# Editing a nanobody against a NusB-like domain

The target is a NusB/RsmB/TIM44 domain-containing protein from an unclassified alphaproteobacterium, and the sequence here may be just one domain of it. The binding site is a surface of helices and their neighbouring loops. Our binder is a nanobody with three binding loops, CDR1, CDR2 and CDR3.

Target sequence: MVGSGQLNKDITLARISSIQGLYELEICGADDSKTMFDIINHRYEDNLDPKDTLPDKGMLGILIEGVSSNKSELDRIVSLCLDGDKSIQNIDILLLIILRAGVYELTSLNTPKPVVIDEYVKVTKSFYLGKEGGFVNGVLDKIGSNLPSIKEKFSVSG

Starting nanobody: EVQLVESGGGLVQPGGSLRLSCAASGSIFGIISSAWYRQAPGKGRELVAGIKNIGSTNYADSVKGRFTISRDNAKNTLYLQMNSLRPEDTAVYYCAFEVYLDYSGRAYLYWGQGTLVTVSS

The two are predicted to dock like this:
């Protein structure tokens, strides 16, 4: 069922909802990932139309915990693949969070690269109307194509 | 079902080297962390080296600088390169993987059977 999950709306919603939670962790500070998971999950339960698809609770939890616990490592990977005029300090924080989640799926979960790219472009388009999907596509493609080289650079520091 | 198989243990002289391998088989959705532990006779199991999520590593003080943990994600195989071995490194070495099996969010911890390392002249 992994792999085939690219067509599951509840897994896509979990990705989108995790970005909302991770953004709130980043901006509001202080709350832990377990508390943020509960807050996000309860929002969907409180606003339930009987016909609405709910975010998958398991995937929501995996993403919020995994991304929030690995911010510095994820940022290092993202920064290696940004173009020379961009850095993690000057890109929009919401785009950085989307990239963090995409990189987490590429490096720590067995989500195939084409699925990650397609899904995080969809996620980006749920938050942005412009060309940001193309930016996310390009950065995640570069990271996914260079994973062995990127991991060698970080392994030396350990 | 996930199975872990260690290999590479044996008898080695002090100052020698060994490379342990641990191959994980089965369906894994995500690897949270993996580690080597060891247990000497009559003692508790102790962490030797761990590798988390995206390659962050940690080591017990007693092995720092001598042992190196690494993981080949394409093969789901964990390694421990052990250099400058000492008699106090004699133990059964176990690998452990903490994984997600699916989207459920439940983490599972799996252990290998152990491989014996003996450092003796």
């Amino acid at each position: 069922m992994v792999g085939s999950g690219q067509l599951n709306k509840d897994i896509t919603l979990a990705r989108i909802s995790s970005i909302q939670g991770l953004y709130e962790l980043e901006i509001c500070g202080a709350d832990d990932s377990k508390t943020m998971f509960d807050i996000i999950n309860h929002r969907y339960e409180d606003n339930l139309d009987p016909k609405d698809t709910l975010p998958d609770k398991g995937m929501l939890g995996i993403l919020i915990e995994g991304v929030s616990s690995n911010k510095s490592e994820l940022d290092r990977i993202v920064s290696l693949c940004l173009d020379g005029d961009k850095s993690i300090q000057n890109i929009d924080i919401l785009l950085l969070i989307i990239l963090r989640a995409g990189v987490y799926e590429l490096t720590s979960l067995n989500t195939p690269k084409p699925v990650v790219i397609d899904e995080y472009v969809k996620v980006t388009k749920s938050f942005y109307l412009g060309k940001e999907g193309g930016f996310v596509n390009g950065v995640l493609d570069k990271i996914g194509s260079n994973l062995p080289s990127i991991k060698e650079k970080f392994s030396v520091s350990g | 079902e996930v199975q872990l198989v260690e290999s590479g243990g044996g008898l080695v002289q002090p100052g020698g080297s060994l490379r342990l391998s641990c191959a994980a088989s089965g369906s894994i959705f995500g690897i949270i962390s993996s580690a080597w532990y060891r247990q000497a006779p009559g003692k508790g199991r102790e962490l030797v080296a761990g590798i988390k999520n995206i390659g962050s590593t940690n080591y017990a003080d007693s092995v720092k600088g001598r042992f190196t943990i690494s993981r080949d994600n394409a093969k789901n195989t964990l390694y421990l390169q052990m250099n400058s071995l000492r008699p106090e490194d004699t133990a059964v070495y176990y690998c452990a993987f903490e994984v997600y099996l699916d989207y459920s969010g439940r983490a599972y911890l799996y252990w290998g059977q152990g491989t014996l390392v003996t450092v003796s002249s």

Every structure and outcome here comes from computation, not from an experiment. Residues are numbered sequentially along each chain, without an antibody numbering scheme. Each variant is built on and compared with the best design so far, called the reference.

## F29Y

Problem: Is the F29Y variant predicted to bind more tightly or more loosely than the reference?

Solution: More tightly, so the edit is kept. In CDR1, Phe29 rests against the target's Met59, Ile62 and Leu109. Tyr29 rests against Leu109 and Asn110 and keeps the backbone hydrogen bond to Asn110. The binder's Lys52 also gains a hydrogen bond to the backbone of target Ser69. A ring with a polar tip may suit this partly polar edge.

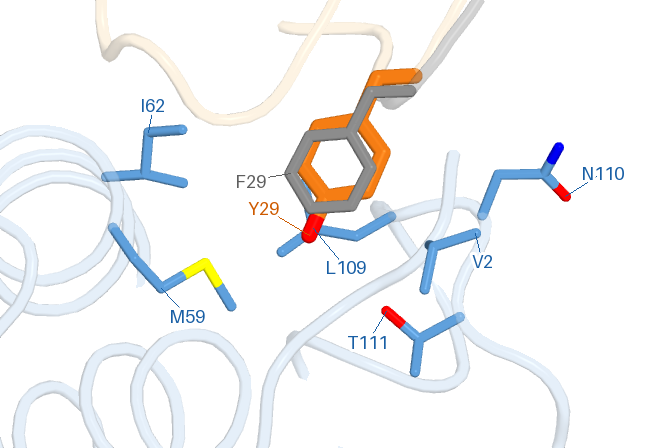
F29Y beside target Met59, Ile62, Leu109 and Asn110, with the old side chain gray, the new one orange and target residues blue. Here and below, any dashes link polar atoms that lie close in one sampled model; the text counts only contacts that most of the models share.

## Y59W

Problem: Compare the Y59W variant with the reference: which is predicted to bind more tightly?

Solution: Neither, and the reference stays. Tyr59 in CDR2 has no steady contact, whereas Trp59 reaches the target's Val156. The pose shifts, bringing binder Thr57 and Lys64 against the target's tail but breaking the hydrogen bond from binder Asn53 to target Thr107. Gains and losses seem to cancel.

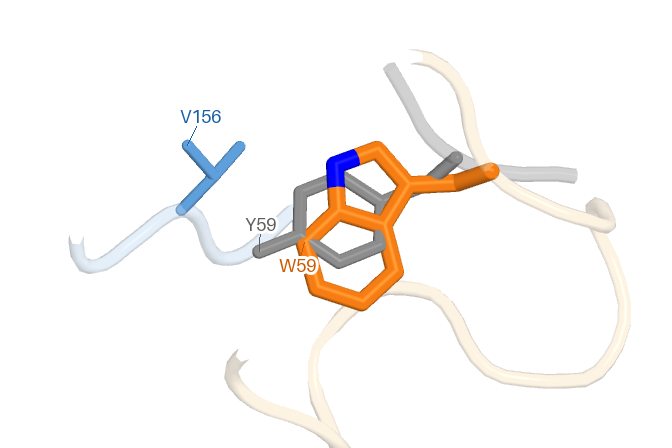
Y59W beside target Val156.

## G30T+G105F

Problem: Does G30T+G105F make the modelled binder stickier?

Solution: No, it is predicted to be far less sticky, and both edits are dropped. Gly30 in CDR1 grazes the target's Ser108 and Leu109, while Gly105 in CDR3 grazes its Gly58 and Ile62. The variant has no reliable pose. Replacing glycine adds bulk and restricts the backbone, but we cannot tell which edit is responsible.

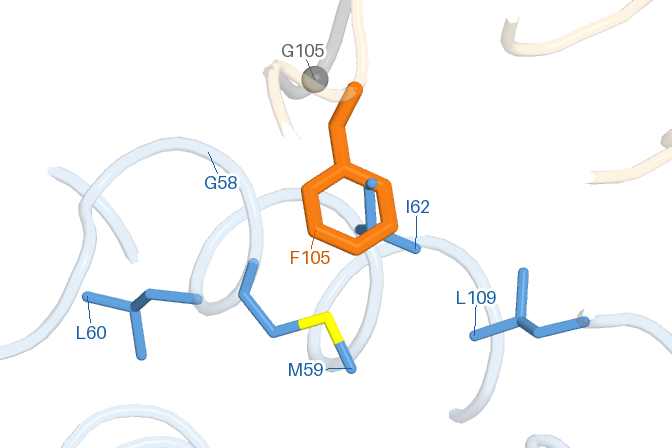
G105F near target Gly58, Met59 and Ile62, with the variant laid onto the earlier pose.

## I31M

Problem: How would predicted binding shift if the binder took on I31M?

Solution: It would probably not shift, so Ile31 stays. Both isoleucine and methionine at this CDR1 position form a backbone hydrogen bond with the target's Ser108. That bond needs no particular side chain, which likely explains the tie.

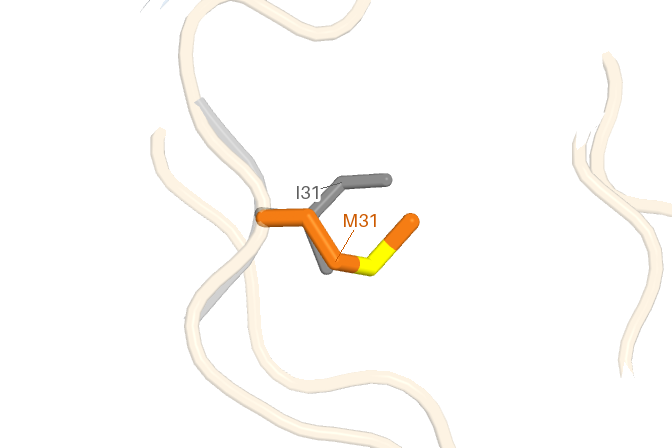
I31M, with no target residue close enough to be drawn.

## I28R

Problem: Relative to the reference, is the I28R variant predicted to be a tighter or a looser binder?

Solution: Far looser, and it is discarded. Ile28 in CDR1 only brushes the target's Asn110, yet with arginine there the binder finds no dependable pose. So light a contact does not explain the loss. Isoleucine may help shape the loop in a way that a long, charged side chain cannot.

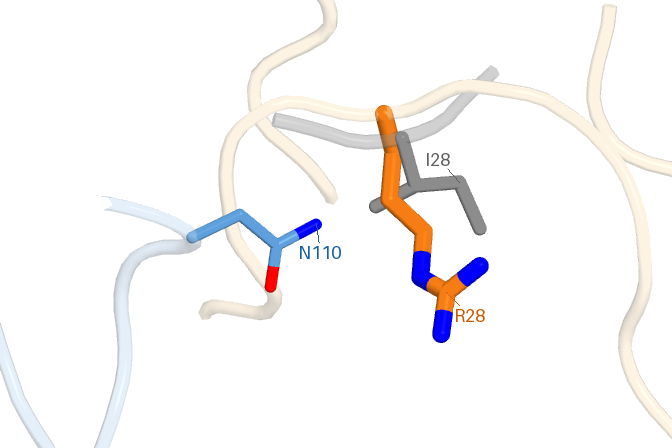
I28R beside target Asn110.

## G55I

Problem: After G55I, does predicted binding go down?

Solution: No, it goes up a great deal, and this variant becomes the reference. Gly55 in CDR2 hardly reaches the target's Phe154. Ile55 nestles against Glu73, Arg76 and Phe154, and its backbone hydrogen-bonds to Glu73. The branched side chain probably fills a gap between the aromatic ring and the carbon stems of the two charged residues.

Nearby, binder Asn53 trades its bond to the backbone of target Thr107 for one to Glu73, and binder Ile54 stops packing against Glu73 and Leu74. Binder Tyr29 picks up target Met59.

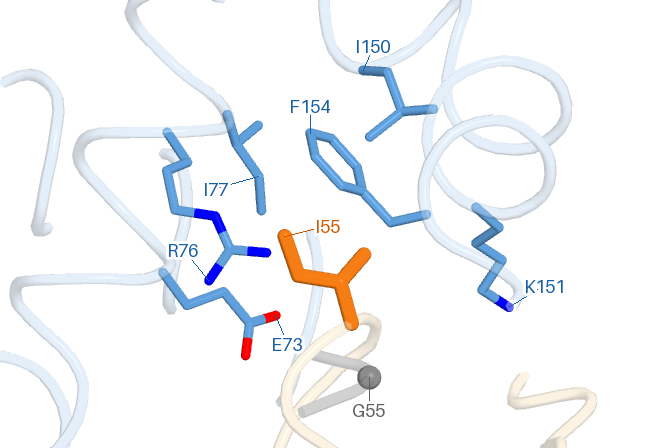
G55I among target Glu73, Arg76, Ile77 and Phe154.

## Y103M+G105W

Problem: Is the Y103M+G105W variant expected to bind more tightly or more loosely?

Solution: More tightly, and both CDR3 edits are carried forward. Met103 keeps the tyrosine's contact with target Ile11 but loses the packing and backbone bond with Met59, which binder Tyr29 also leaves. Where Gly105 made only glancing contact, Trp105 lies across the target's Phe37, Gly58, Gly61, Ile62 and Glu65, hydrogen-bonding to Glu65 and the Gly61 backbone.

Glycines on a helix leave room for a flat ring, which makes tryptophan a plausible contributor. Neither edit is tested alone, however, so the gain belongs to the pair.

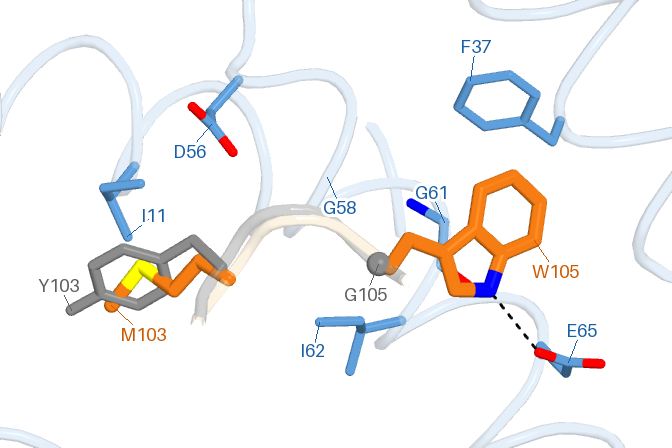
Y103M+G105W near target Ile11, Phe37, Gly58, Gly61, Ile62 and Glu65.

## I55F+S56P

Problem: Which is predicted to bind more tightly, the I55F+S56P variant or the reference?

Solution: The reference, by a wide margin, so it stays. Binder Ile55 and Ser56 both hydrogen-bond to the target's Glu73, and the variant has no convincing pose. Proline lacks serine's hydroxyl and backbone NH, while phenylalanine may crowd the space that isoleucine fills. Either could be the cause.

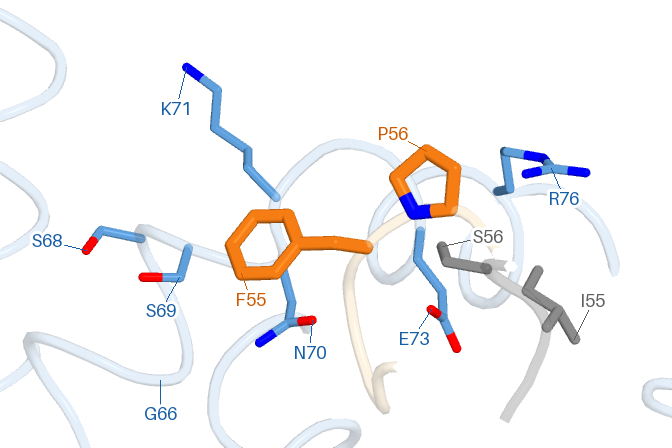
I55F+S56P near target Ser69, Asn70, Glu73 and Arg76, with the variant laid onto the earlier pose.

## G30Q

Problem: Does G30Q make the binder stickier in the prediction?

Solution: No, less sticky, so Gly30 remains. Unlike the lightly touching glycine, Gln30 packs against target Ile62 and hydrogen-bonds to its backbone and to Tyr104. But the pose shifts. Binder Tyr29 leaves Leu109 for Gly58 and Ile62, and CDR1 loses its backbone bonds to Asn110 and Ser108. The new contacts appear to be a poor exchange for that pairing.

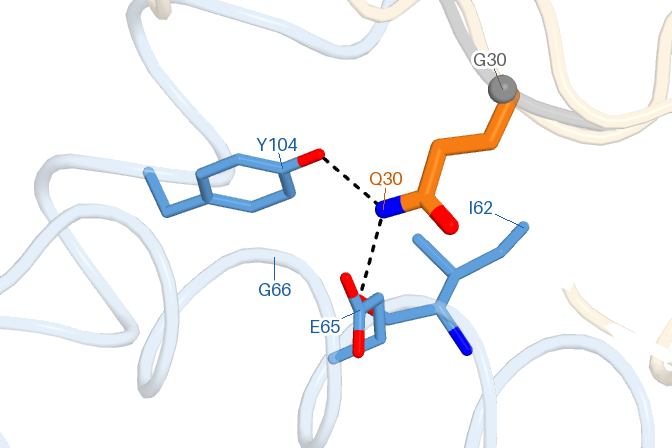
G30Q near target Ile62, Glu65 and Tyr104, with the old binder laid onto the new pose.

## N53G

Problem: How would computed binding respond to N53G?

Solution: It would probably hold steady, and the reference is unchanged. Asn53 in CDR2 hydrogen-bonds to the target's Glu73, Thr107 and Ser108, while Gly53 merely skims Asn70 and Glu73. Binder Lys52 also lets go of target Ser69, and binder Ile54 of target Lys151. The contacts do not explain why these losses cost so little.

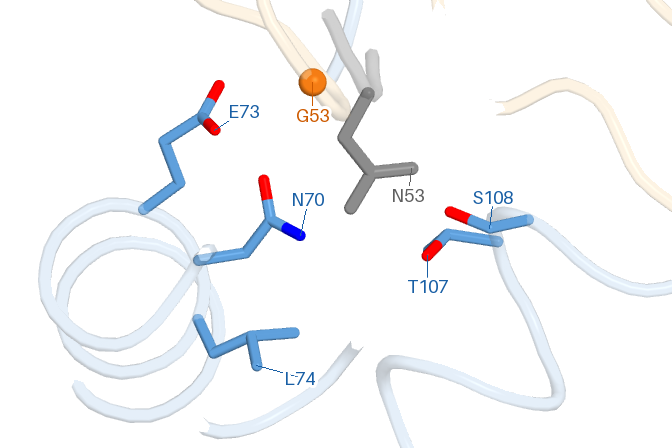
N53G near target Asn70, Glu73, Thr107 and Ser108.

## W105Y

Problem: Is the W105Y variant a tighter or a looser binder in the model?

Solution: Neither; predicted affinity matches the reference, which keeps Trp105. Tyrosine covers the same target patch and still hydrogen-bonds to Glu65, missing only the bond to the Gly61 backbone. Either ring, with its hydrogen-bond donor, seems to serve.

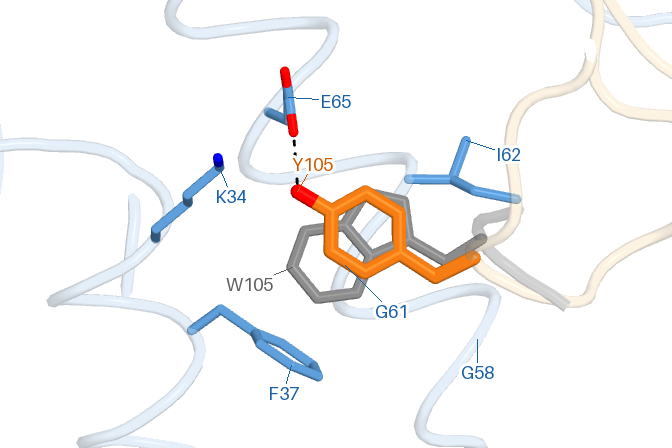
W105Y against target Phe37, Gly58, Gly61, Ile62 and Glu65.

## Y29R

Problem: Does predicted binding fall after Y29R?

Solution: Yes, steeply, and the edit is dropped. Tyr29 leans on the target's Leu109 and pairs backbones with Asn110. Arg29 only grazes these and their neighbours, and binder Lys52 loses its packing on target Ser69. A flexible, charged side chain probably cannot seat CDR1 against the leucine as an aromatic ring does.

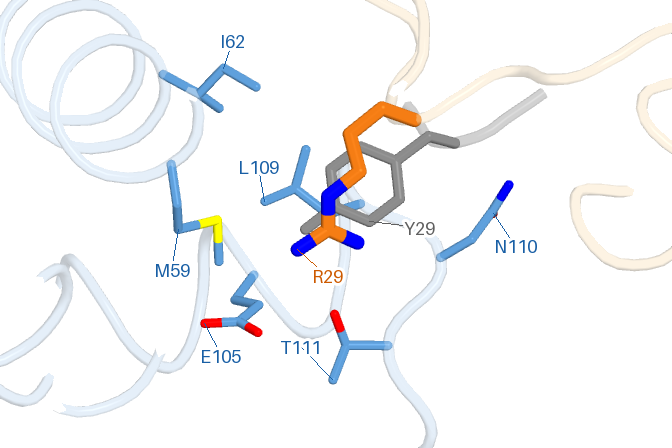
Y29R near target Met59, Ile62, Leu109 and Asn110.

## I55W+Y100K

Problem: Should we expect the I55W+Y100K variant to bind more tightly or more loosely?

Solution: Much more loosely, according to the prediction, and neither edit is kept. Ile55 fits against the target's Glu73, Arg76 and Phe154, and Tyr100 in CDR3 rests on its Ile62. The variant yields no trustworthy pose. Tryptophan may be too large, or lysine a poor partner for a hydrophobic residue; this variant cannot separate the two.

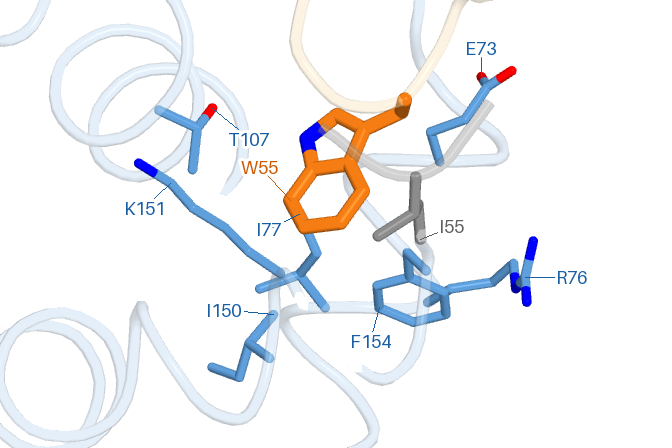
I55W among target Glu73, Arg76, Ile77 and Phe154.

## I54A

Problem: Between the I54A variant and the reference, which is modelled to bind more tightly?

Solution: The reference, by far, so Ile54 stays. This CDR2 residue sits against the target's Ile77, Thr107 and Lys151, with a backbone bond to Glu73. Alanine scarcely reaches the surface, and binder Lys52 and Asn53 lose contacts with target Ser69 and Glu73. Isoleucine's hydrophobic bulk likely anchors the loop.

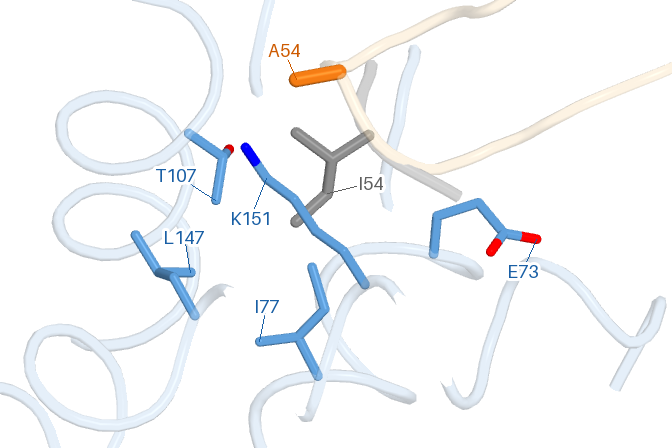
I54A near target Glu73, Ile77, Thr107 and Lys151.

## Y59G

Problem: Is the binder predicted to be stickier with Y59G?

Solution: No, far less sticky, and the edit is set aside. In the current reference, binder Tyr59 hydrogen-bonds to the backbone of target Val156 and lies against Ser157 and Gly158. Glycine holds no steady contact, and binder Lys52 and Asn53 lose their bonds to target Ser69 and Glu73. A large ring here may both hold the target's tail and brace CDR2.

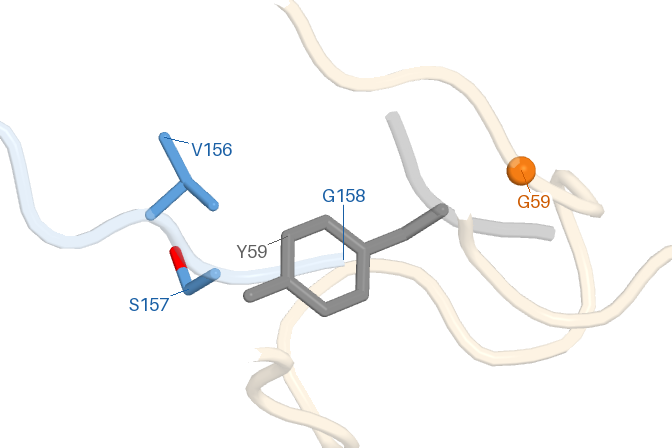
Y59G beside target Val156, Ser157 and Gly158.

## K52N

Problem: How would predicted binding shift with K52N?

Solution: It would likely weaken, so Lys52 stays. The lysine reaches from CDR2 to target Ser69 and hydrogen-bonds to its backbone, while the shorter asparagine makes no lasting contact. Binder Ile54 also slips from target Ile77 and Lys151 toward Asn70, and binder Asn53 loses its bond to Thr107. Since N53G gives up the Ser69 contact at no apparent cost, the displacement of Ile54 may matter more.

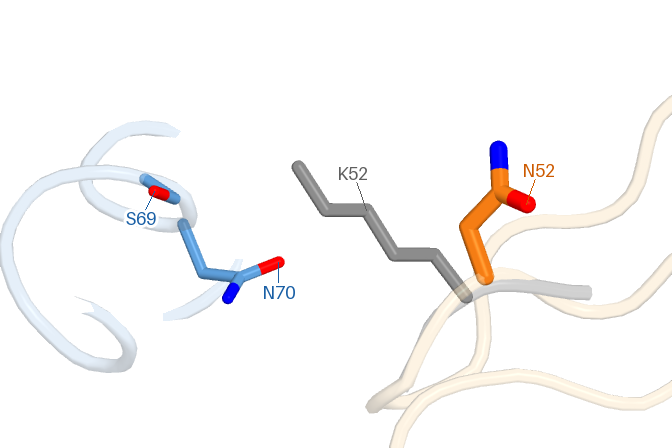
K52N near target Ser69 and Asn70.

## The resulting design

The best design carries F29Y+G55I+Y103M+G105W. It is predicted to bind far better than the starting nanobody, and its interface is modelled with confidence.

Final nanobody: EVQLVESGGGLVQPGGSLRLSCAASGSIYGIISSAWYRQAPGKGRELVAGIKNIISTNYADSVKGRFTISRDNAKNTLYLQMNSLRPEDTAVYYCAFEVYLDMSWRAYLYWGQGTLVTVSS

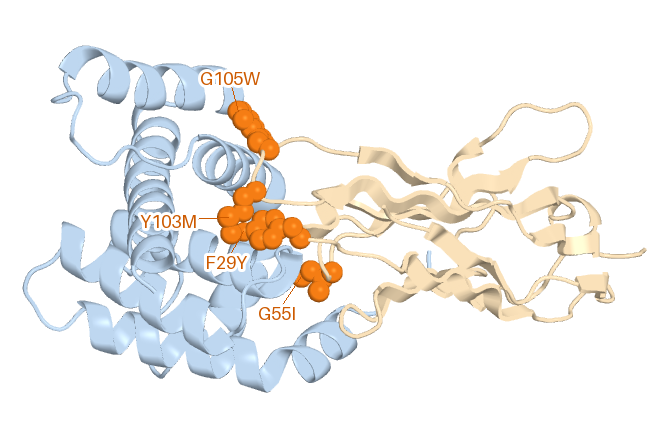
The whole final complex, with the target pale blue, the binder pale orange and side chains that differ from the start as orange spheres.

## What this target wants

In CDR2, the predictions favor isoleucines at 54 and 55, filling the surface around the target's Ile77 and Phe154, while the loop hydrogen-bonds to Glu73. They also favor the long Lys52 and an aromatic residue at 59. Asn53 appears dispensable despite its many bonds.

In CDR1, they favor tyrosine at 29 and glycine at 30, with backbone pairing to the target's Ser108 and Asn110 intact. Position 31 accepts isoleucine or methionine. In CDR3, tryptophan or tyrosine at 105 covers the patch around target Gly58 and Gly61 and bonds to Glu65, alongside Tyr100 and Met103.

The predictions argue against arginine at 28 or 29, glutamine at 30, and trimming the side chains at 52, 54 or 59. Large rings at 55, proline at 56, lysine at 100, threonine at 30 and phenylalanine at 105 call for caution, though each fares poorly only as part of a pair.